# Reading an antibody interface with a DUF2203 protein

The target was a DUF2203 domain-containing protein from unclassified Candidatus Eisenbacteria: MKLTLFSIDEANETLARIRPELERLVGTKRAFDRLQRRVDVLSLASAGAGPTNPDAVELKNLLERRRVLGERLKEGVNAVQRSGCVVKDLERGLVDFYSIAGDRLIFLCWQLGEPEVQHWHSLESGFQGRQPLKPTERS

The starting binder was an antibody Fv: VH: QVQLVQSGAEVKKPGASVKVSCKASGYNFLRSYMNWVRQAPGQGLEWMGDILVILSETQYDKKFQGRVTMTRDTSISTAYMELSRLRSDDTAVYYCARIDLYTQRHSGMDVWGQGTTVTVSS VL: DIQMTQSPSFLSASVGDRVTITCRASQGIYNDLAWYQQKPEKAPKRLIYAASNLASGVPSRFSGSGSGTEFTLTISSLQPEDFATYYCQQYESDPYTFGQGTKLEIK

Computed backbone of the complex, before any changes:
Amino acid sequence: MKLTLFSIDEANETLARIRPELERLVGTKRAFDRLQRRVDVLSLASAGAGPTNPDAVELKNLLERRRVLGERLKEGVNAVQRSGCVVKDLERGLVDFYSIAGDRLIFLCWQLGEPEVQHWHSLESGFQGRQPLKPTERS
Amino acid sequence: QVQLVQSGAEVKKPGASVKVSCKASGYNFLRSYMNWVRQAPGQGLEWMGDILVILSETQYDKKFQGRVTMTRDTSISTAYMELSRLRSDDTAVYYCARIDLYTQRHSGMDVWGQGTTVTVSS
Amino acid sequence: DIQMTQSPSFLSASVGDRVTITCRASQGIYNDLAWYQQKPEKAPKRLIYAASNLASGVPSRFSGSGSGTEFTLTISSLQPEDFATYYCQQYESDPYTFGQGTKLEIK
Repeated sequence: MKLTLFSIDEANETLARIRPELERLVGTKRAFDRLQRRVDVLSLASAGAGPTNPDAVELKNLLERRRVLGERLKEGVNAVQRSGCVVKDLERGLVDFYSIAGDRLIFLCWQLGEPEVQHWHSLESGFQGRQPLKPTERS
Repeated sequence: QVQLVQSGAEVKKPGASVKVSCKASGYNFLRSYMNWVRQAPGQGLEWMGDILVILSETQYDKKFQGRVTMTRDTSISTAYMELSRLRSDDTAVYYCARIDLYTQRHSGMDVWGQGTTVTVSS
Repeated sequence: DIQMTQSPSFLSASVGDRVTITCRASQGIYNDLAWYQQKPEKAPKRLIYAASNLASGVPSRFSGSGSGTEFTLTISSLQPEDFATYYCQQYESDPYTFGQGTKLEIK
């Protein structure tokens, strides 16, 4: 897939379109993680049990549900990233947009819960190194 | 005015190499992919590869992998395509064509050079 | 590799005719498809991008439609300057493949 650059305004326009799907994906990720914890518990509880053991039967059902949620997450992330953004952290709803400062590539950074793109970071620094955009950059 | 201007026609013998240049003007050269496309006489268009100008990252069609090198010089806003170990079936018109990183995302090749004829004959 | 197949390979038409050219992809490409016009001894010119978006400066008689694997280019009322060869191209994945072309000739 080709690299797409975003201005701040373009990133915010894209967010408005994809935000409902991002919110749904964060919820699906939380459900997946809850399911994974149940799978871990039942895997221990059913260790060495035969296939008709109630815990082994329930584990099989949970594994199928986890597979379905996993496919939905993969499909949803792919759909969001087709807009040109990068999903960096589904648990936080963290999304980066490629942009440029002078002759260098940067990321415009947004996290679910923020009203719009208000931060940037270098390609190397990630969320921990993000810096606020100046007021003139935001328009 | 956005413009791509290519180097002149070349006549080469089999086994030689050719290096075609493509000079960009009227836009920010760094904010583009430069593609190379060739067309043999009476034939259709064939994509050879591209270069992401800002990073100098290349992708080549496997048909040309090992024989093609795409480079650029940002100081003179010029892209290059070099094809080595030429054969008679490399006779074609070679085009450069840009994809703008900002325009409408996934926009195809919006500006084309005029073409460079490369003839390979003994 | 994604193969692009154009239909027809040749088309003969009169000024004023409505002309339709089709392009089929061997697999789904969403809407990552462009249409180009090429006149003899000239570079291709982009007409349509993202399957249906008219490029700047292109007359409104040109239109594109389709998604997935089937796409069409339509010229609503053929003009003398429209006699050319037309190519579709996918840019969903490398290598970016072209259709074999459709030569449009005056009847």

The site centred on the target's N-terminal loop, K2 to S7, and a patch formed by the strand residues I100 and L105. Helices contributed E10, T14 and R82. Target residues carry no prefix here, while H: and L: mark the antibody's heavy and light chains, each numbered sequentially.

A script chose the mutations, and each round tested one on the running best. All structures and outcomes were computed by a prediction model, so real binding may differ.

## The heavy-chain loops

Round 1 tried H:H106N in CDR-H3, where the histidine only grazed target R82. The predicted effect was neutral, and the histidine stayed. The asparagine brushed K2 instead, so one marginal contact had apparently replaced another.

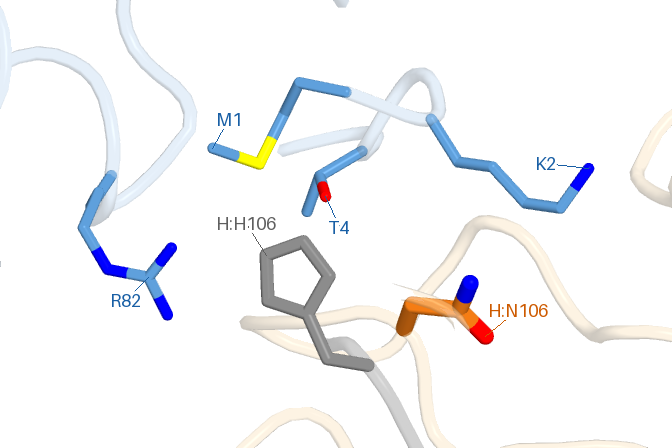
H:H106N near target K2, T4 and R82, with the old side chain in gray, the new one in orange and target residues in blue. Throughout, dashed lines are the polar contacts of just the one model drawn; the discussion ignores those that don't recur across predictions.

In round 2, H:I54V shortened a CDR-H2 isoleucine that rested against target I100 and L105. Computed binding went down sharply, and the mutation was dropped. The variant could not be placed reliably, leaving no contacts to inspect. Valine is just one carbon smaller, so this hydrophobic patch may have needed isoleucine's full reach.

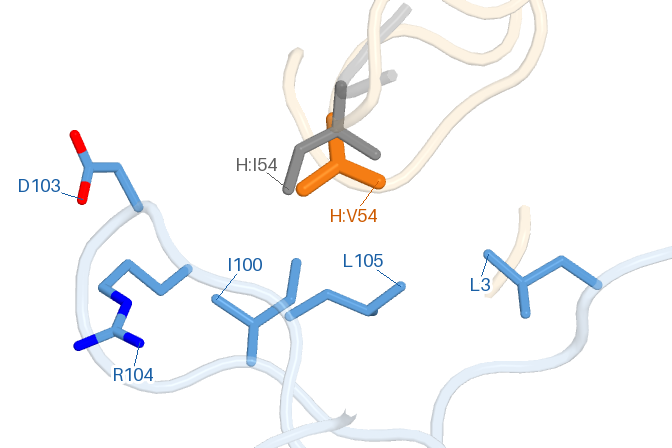
H:I54V beside target L3, I100, D103, R104 and L105.

Round 3 reversed a charge in CDR-H1 with H:R31E, at an arginine lying against target L5 and I100. The predicted effect was positive, making this the running best. Glutamate kept both partners, and H:I99 gained a contact with target K2. That contact or the altered charge may have helped, but the local packing did not explain the gain.

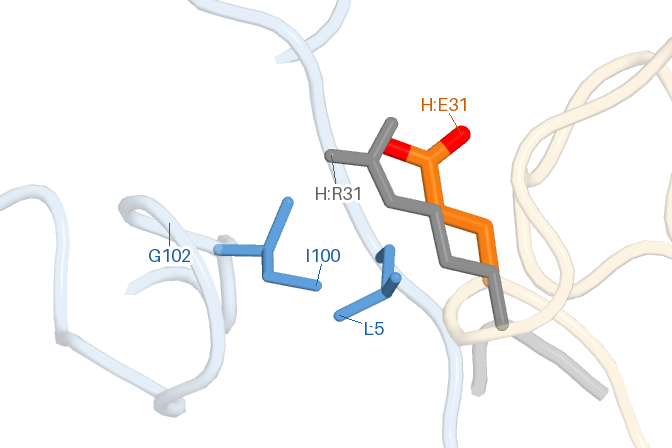
H:R31E with target L5, I100 and G102.

## CDR-H3 along the N-terminal loop

H:Y102T, in round 4, removed an aromatic ring that touched target L5, F6 and E10. Computed binding held about level, so the running best was unchanged. Threonine only skimmed L5 and E10, which suggested that the tyrosine's broader packing had brought little net benefit.

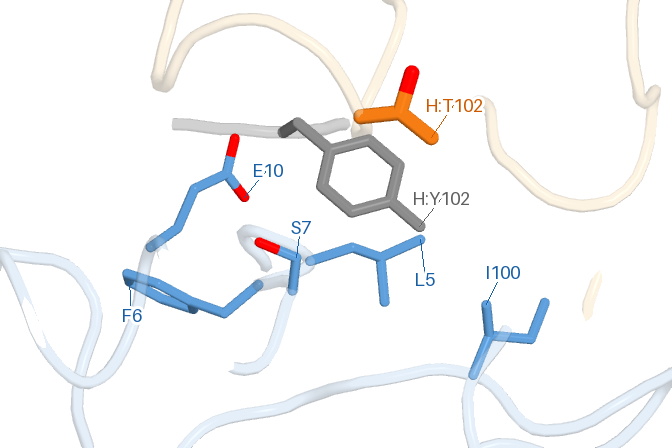
H:Y102T near target L5, F6, S7 and E10.

Round 5 replaced the same tyrosine, still against L5, F6 and E10, through H:Y102H. Computed binding went up, and the mutation was carried forward. Histidine sat against L5 and E10 and formed a hydrogen bond to E10. Its compact ring probably suited this mixed surface, offering a flat face to the leucine and a donor nitrogen to the carboxylate.

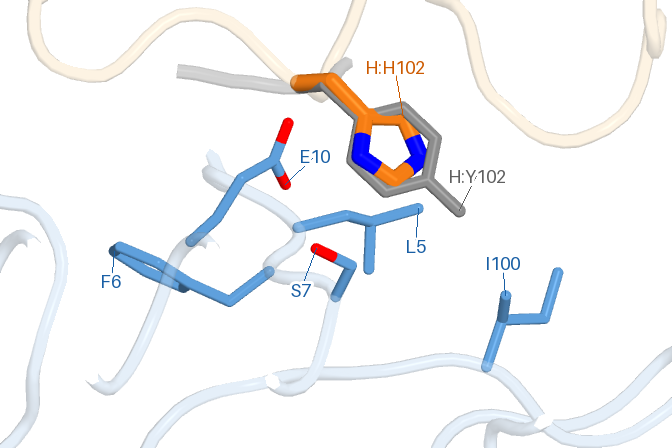
H:Y102H near target L5, F6, S7 and E10.

Next door, round 6 tested H:L101M. The leucine nestled against target L3 and L5, and its backbone hydrogen-bonded to that of L5. The predicted effect was strongly negative, and leucine was retained. No dependable binding arrangement emerged for the variant. Methionine is also hydrophobic, but it is unbranched and more flexible, so leucine's shape may have been what held the two backbones together.

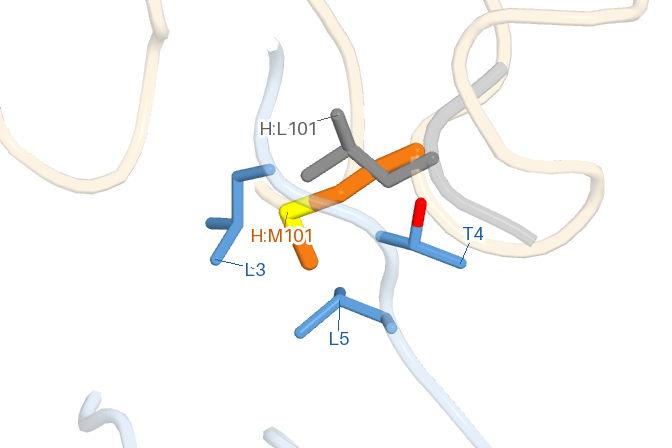
H:L101M laid onto the earlier design's pose, with target L3, T4 and L5.

## The light-chain edge and CDR-H3

Round 7 moved to CDR-L3 with L:E92L, replacing a glutamate in glancing contact with target R82. There was little change in computed binding, and the mutation was not kept. Leucine found no consistent partner. Despite their opposite charges, the glutamate and R82 had probably contributed little as a pair.

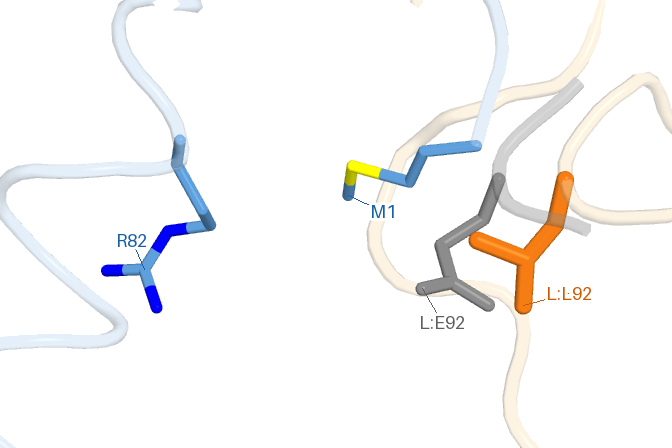
L:E92L with target M1 and R82.

In round 8, H:H102A removed the ring that lay against target L5 and hydrogen-bonded to E10. The predicted effect was negative, so histidine remained. Alanine made only faint contact with T4 and L5, and H:L52 lost its packing against target L3. A methyl group cannot donate a hydrogen bond, and losing the link to E10 may have loosened the wider fit.

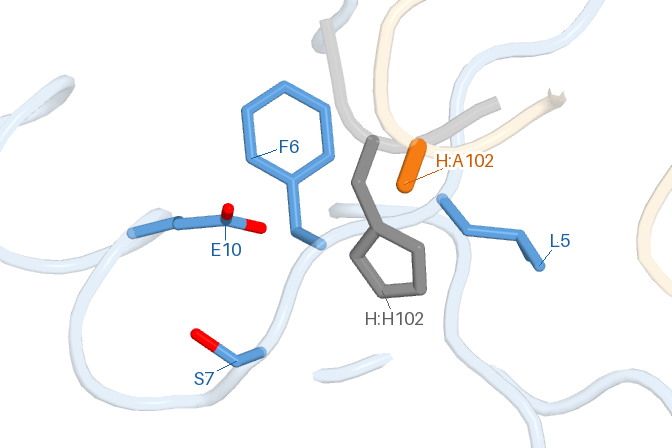
H:H102A beside target L5, F6, S7 and E10.

Round 9 made H:S107G at a CDR-H3 serine with no persistent target contact. Computed binding was essentially unchanged, and the serine stayed. Glycine did not engage the target either, so neither the hydroxyl nor extra backbone freedom seemed to matter much here.

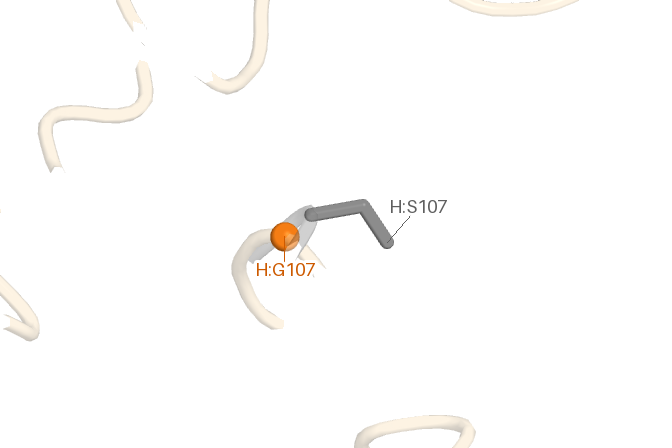
H:S107G, with no target residue close enough to be drawn.

L:D32E, in round 10, lengthened a CDR-L1 aspartate that formed a salt bridge with target R82. The predicted effect was negligible, leaving the running best as it was. Glutamate kept the charge but held no stable contact with the target. The bridge therefore looked dispensable, perhaps because pairing two charges often barely repays the cost of taking them out of water.

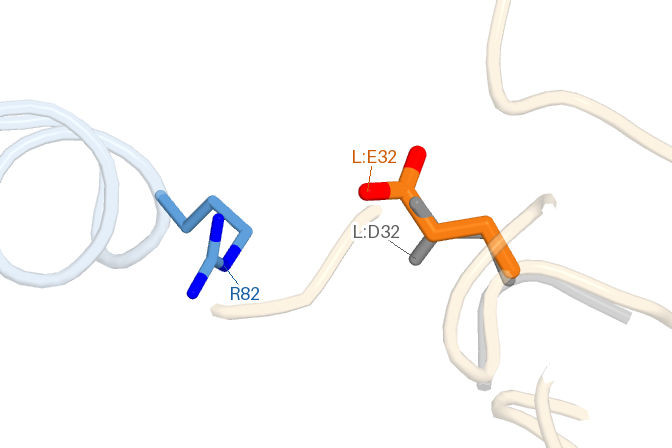
L:D32E with target R82.

## The middle of CDR-H3

Round 11 tried H:L101N at the leucine that contacted target L3 and L5 and shared a backbone hydrogen bond with L5. Computed binding went down steeply, and the mutation was discarded. The model gave no trustworthy placement for this complex. Asparagine is branched like leucine but polar. Taken with the methionine result, this suggested that the position needed both leucine's shape and its hydrophobicity.

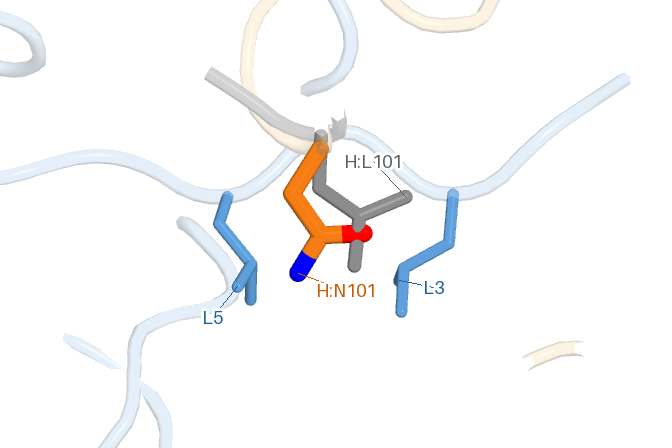
H:L101N laid onto the earlier design's pose, with target L3 and L5.

With H:H102N, round 12 put an amide in place of the ring that touched target L5 and bonded to E10. This had a negative predicted effect and was set aside. Asparagine only brushed L5 and E10, and the contact between H:L52 and target L3 disappeared again. Asparagine can donate hydrogen bonds, but it probably lacked the reach or geometry to reproduce histidine's.

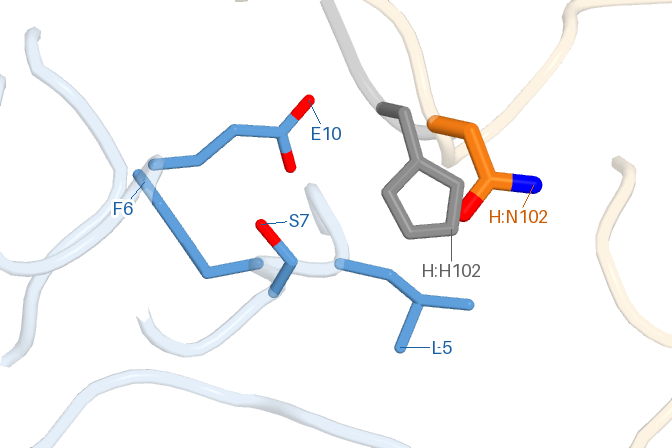
H:H102N beside target L5, F6, S7 and E10.

Round 13 introduced H:T103K, where threonine had lightly touched target T4. Computed binding went up, and lysine joined the running best. It settled against T4, while the neighbouring H:H102 gained packing with target F6. Lysine's long carbon chain likely provided more surface for T4 and helped seat the loop. It formed no salt bridge, so any role for its charge remained uncertain.

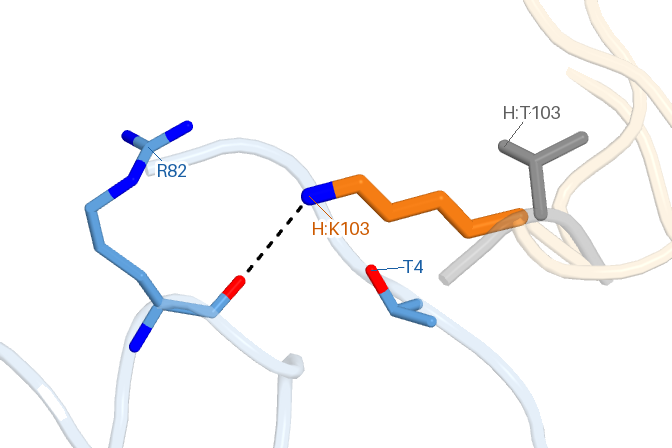
H:T103K with target T4 and R82.

In round 14, H:K103L exchanged that lysine, resting on target T4, for a branched hydrophobic residue. The predicted effect was negative, and lysine was kept. Leucine had no lasting target contact. H:H102 gained a hydrogen bond to the backbone of target L5, but H:Q104 lost its bonds to T14 and the backbone of E10. The loop may have shifted, giving up more than it gained.

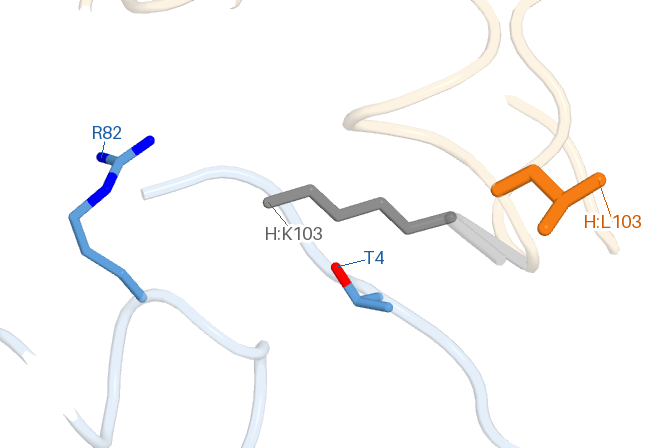
H:K103L with target T4 and R82.

## The whole interface

The best design overall carried H:R31E, H:Y102H and H:T103K: VH: QVQLVQSGAEVKKPGASVKVSCKASGYNFLESYMNWVRQAPGQGLEWMGDILVILSETQYDKKFQGRVTMTRDTSISTAYMELSRLRSDDTAVYYCARIDLHKQRHSGMDVWGQGTTVTVSS VL: DIQMTQSPSFLSASVGDRVTITCRASQGIYNDLAWYQQKPEKAPKRLIYAASNLASGVPSRFSGSGSGTEFTLTISSLQPEDFATYYCQQYESDPYTFGQGTKLEIK

Its computed binding was far above that of the start, although the interface was predicted with only moderate confidence.

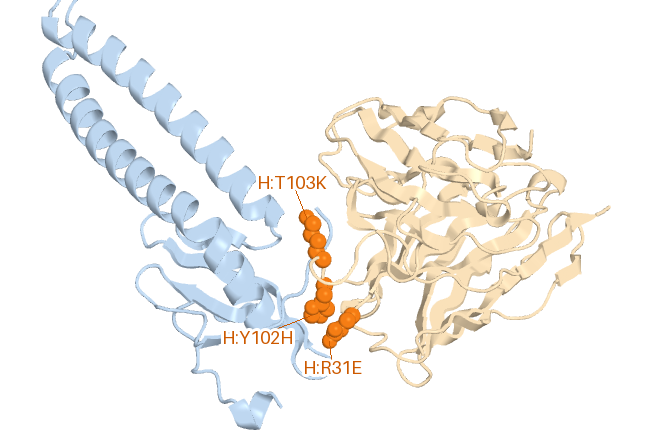
The final complex, with the target in pale blue, the binder in pale orange and side chains that differ from the start as orange spheres.

The predictions favored closely fitted hydrophobic side chains at two positions: leucine at H:101, against target L3 and L5 with a backbone hydrogen bond, and isoleucine at H:54, against I100 and L105. They also favored histidine at H:102 to combine packing with a bond to E10, lysine at H:103 to lie along T4, and glutamate over arginine at H:31.

Around these, H:Q104 bonded to the helix at E10 and T14, while target K2 met the acids H:D50 and L:D94 and the rings of H:Y33 and L:Y96. These positions were never varied, so their importance remained untested. Mutations at H:106, H:107, L:32 and L:92 made little predicted difference, even when a salt bridge to R82 was lost.

For this target, the predictions argued against trimming H:I54 to valine, swapping H:L101 for a flexible or polar substitute, giving up the histidine's bond to E10, or replacing H:K103 with leucine.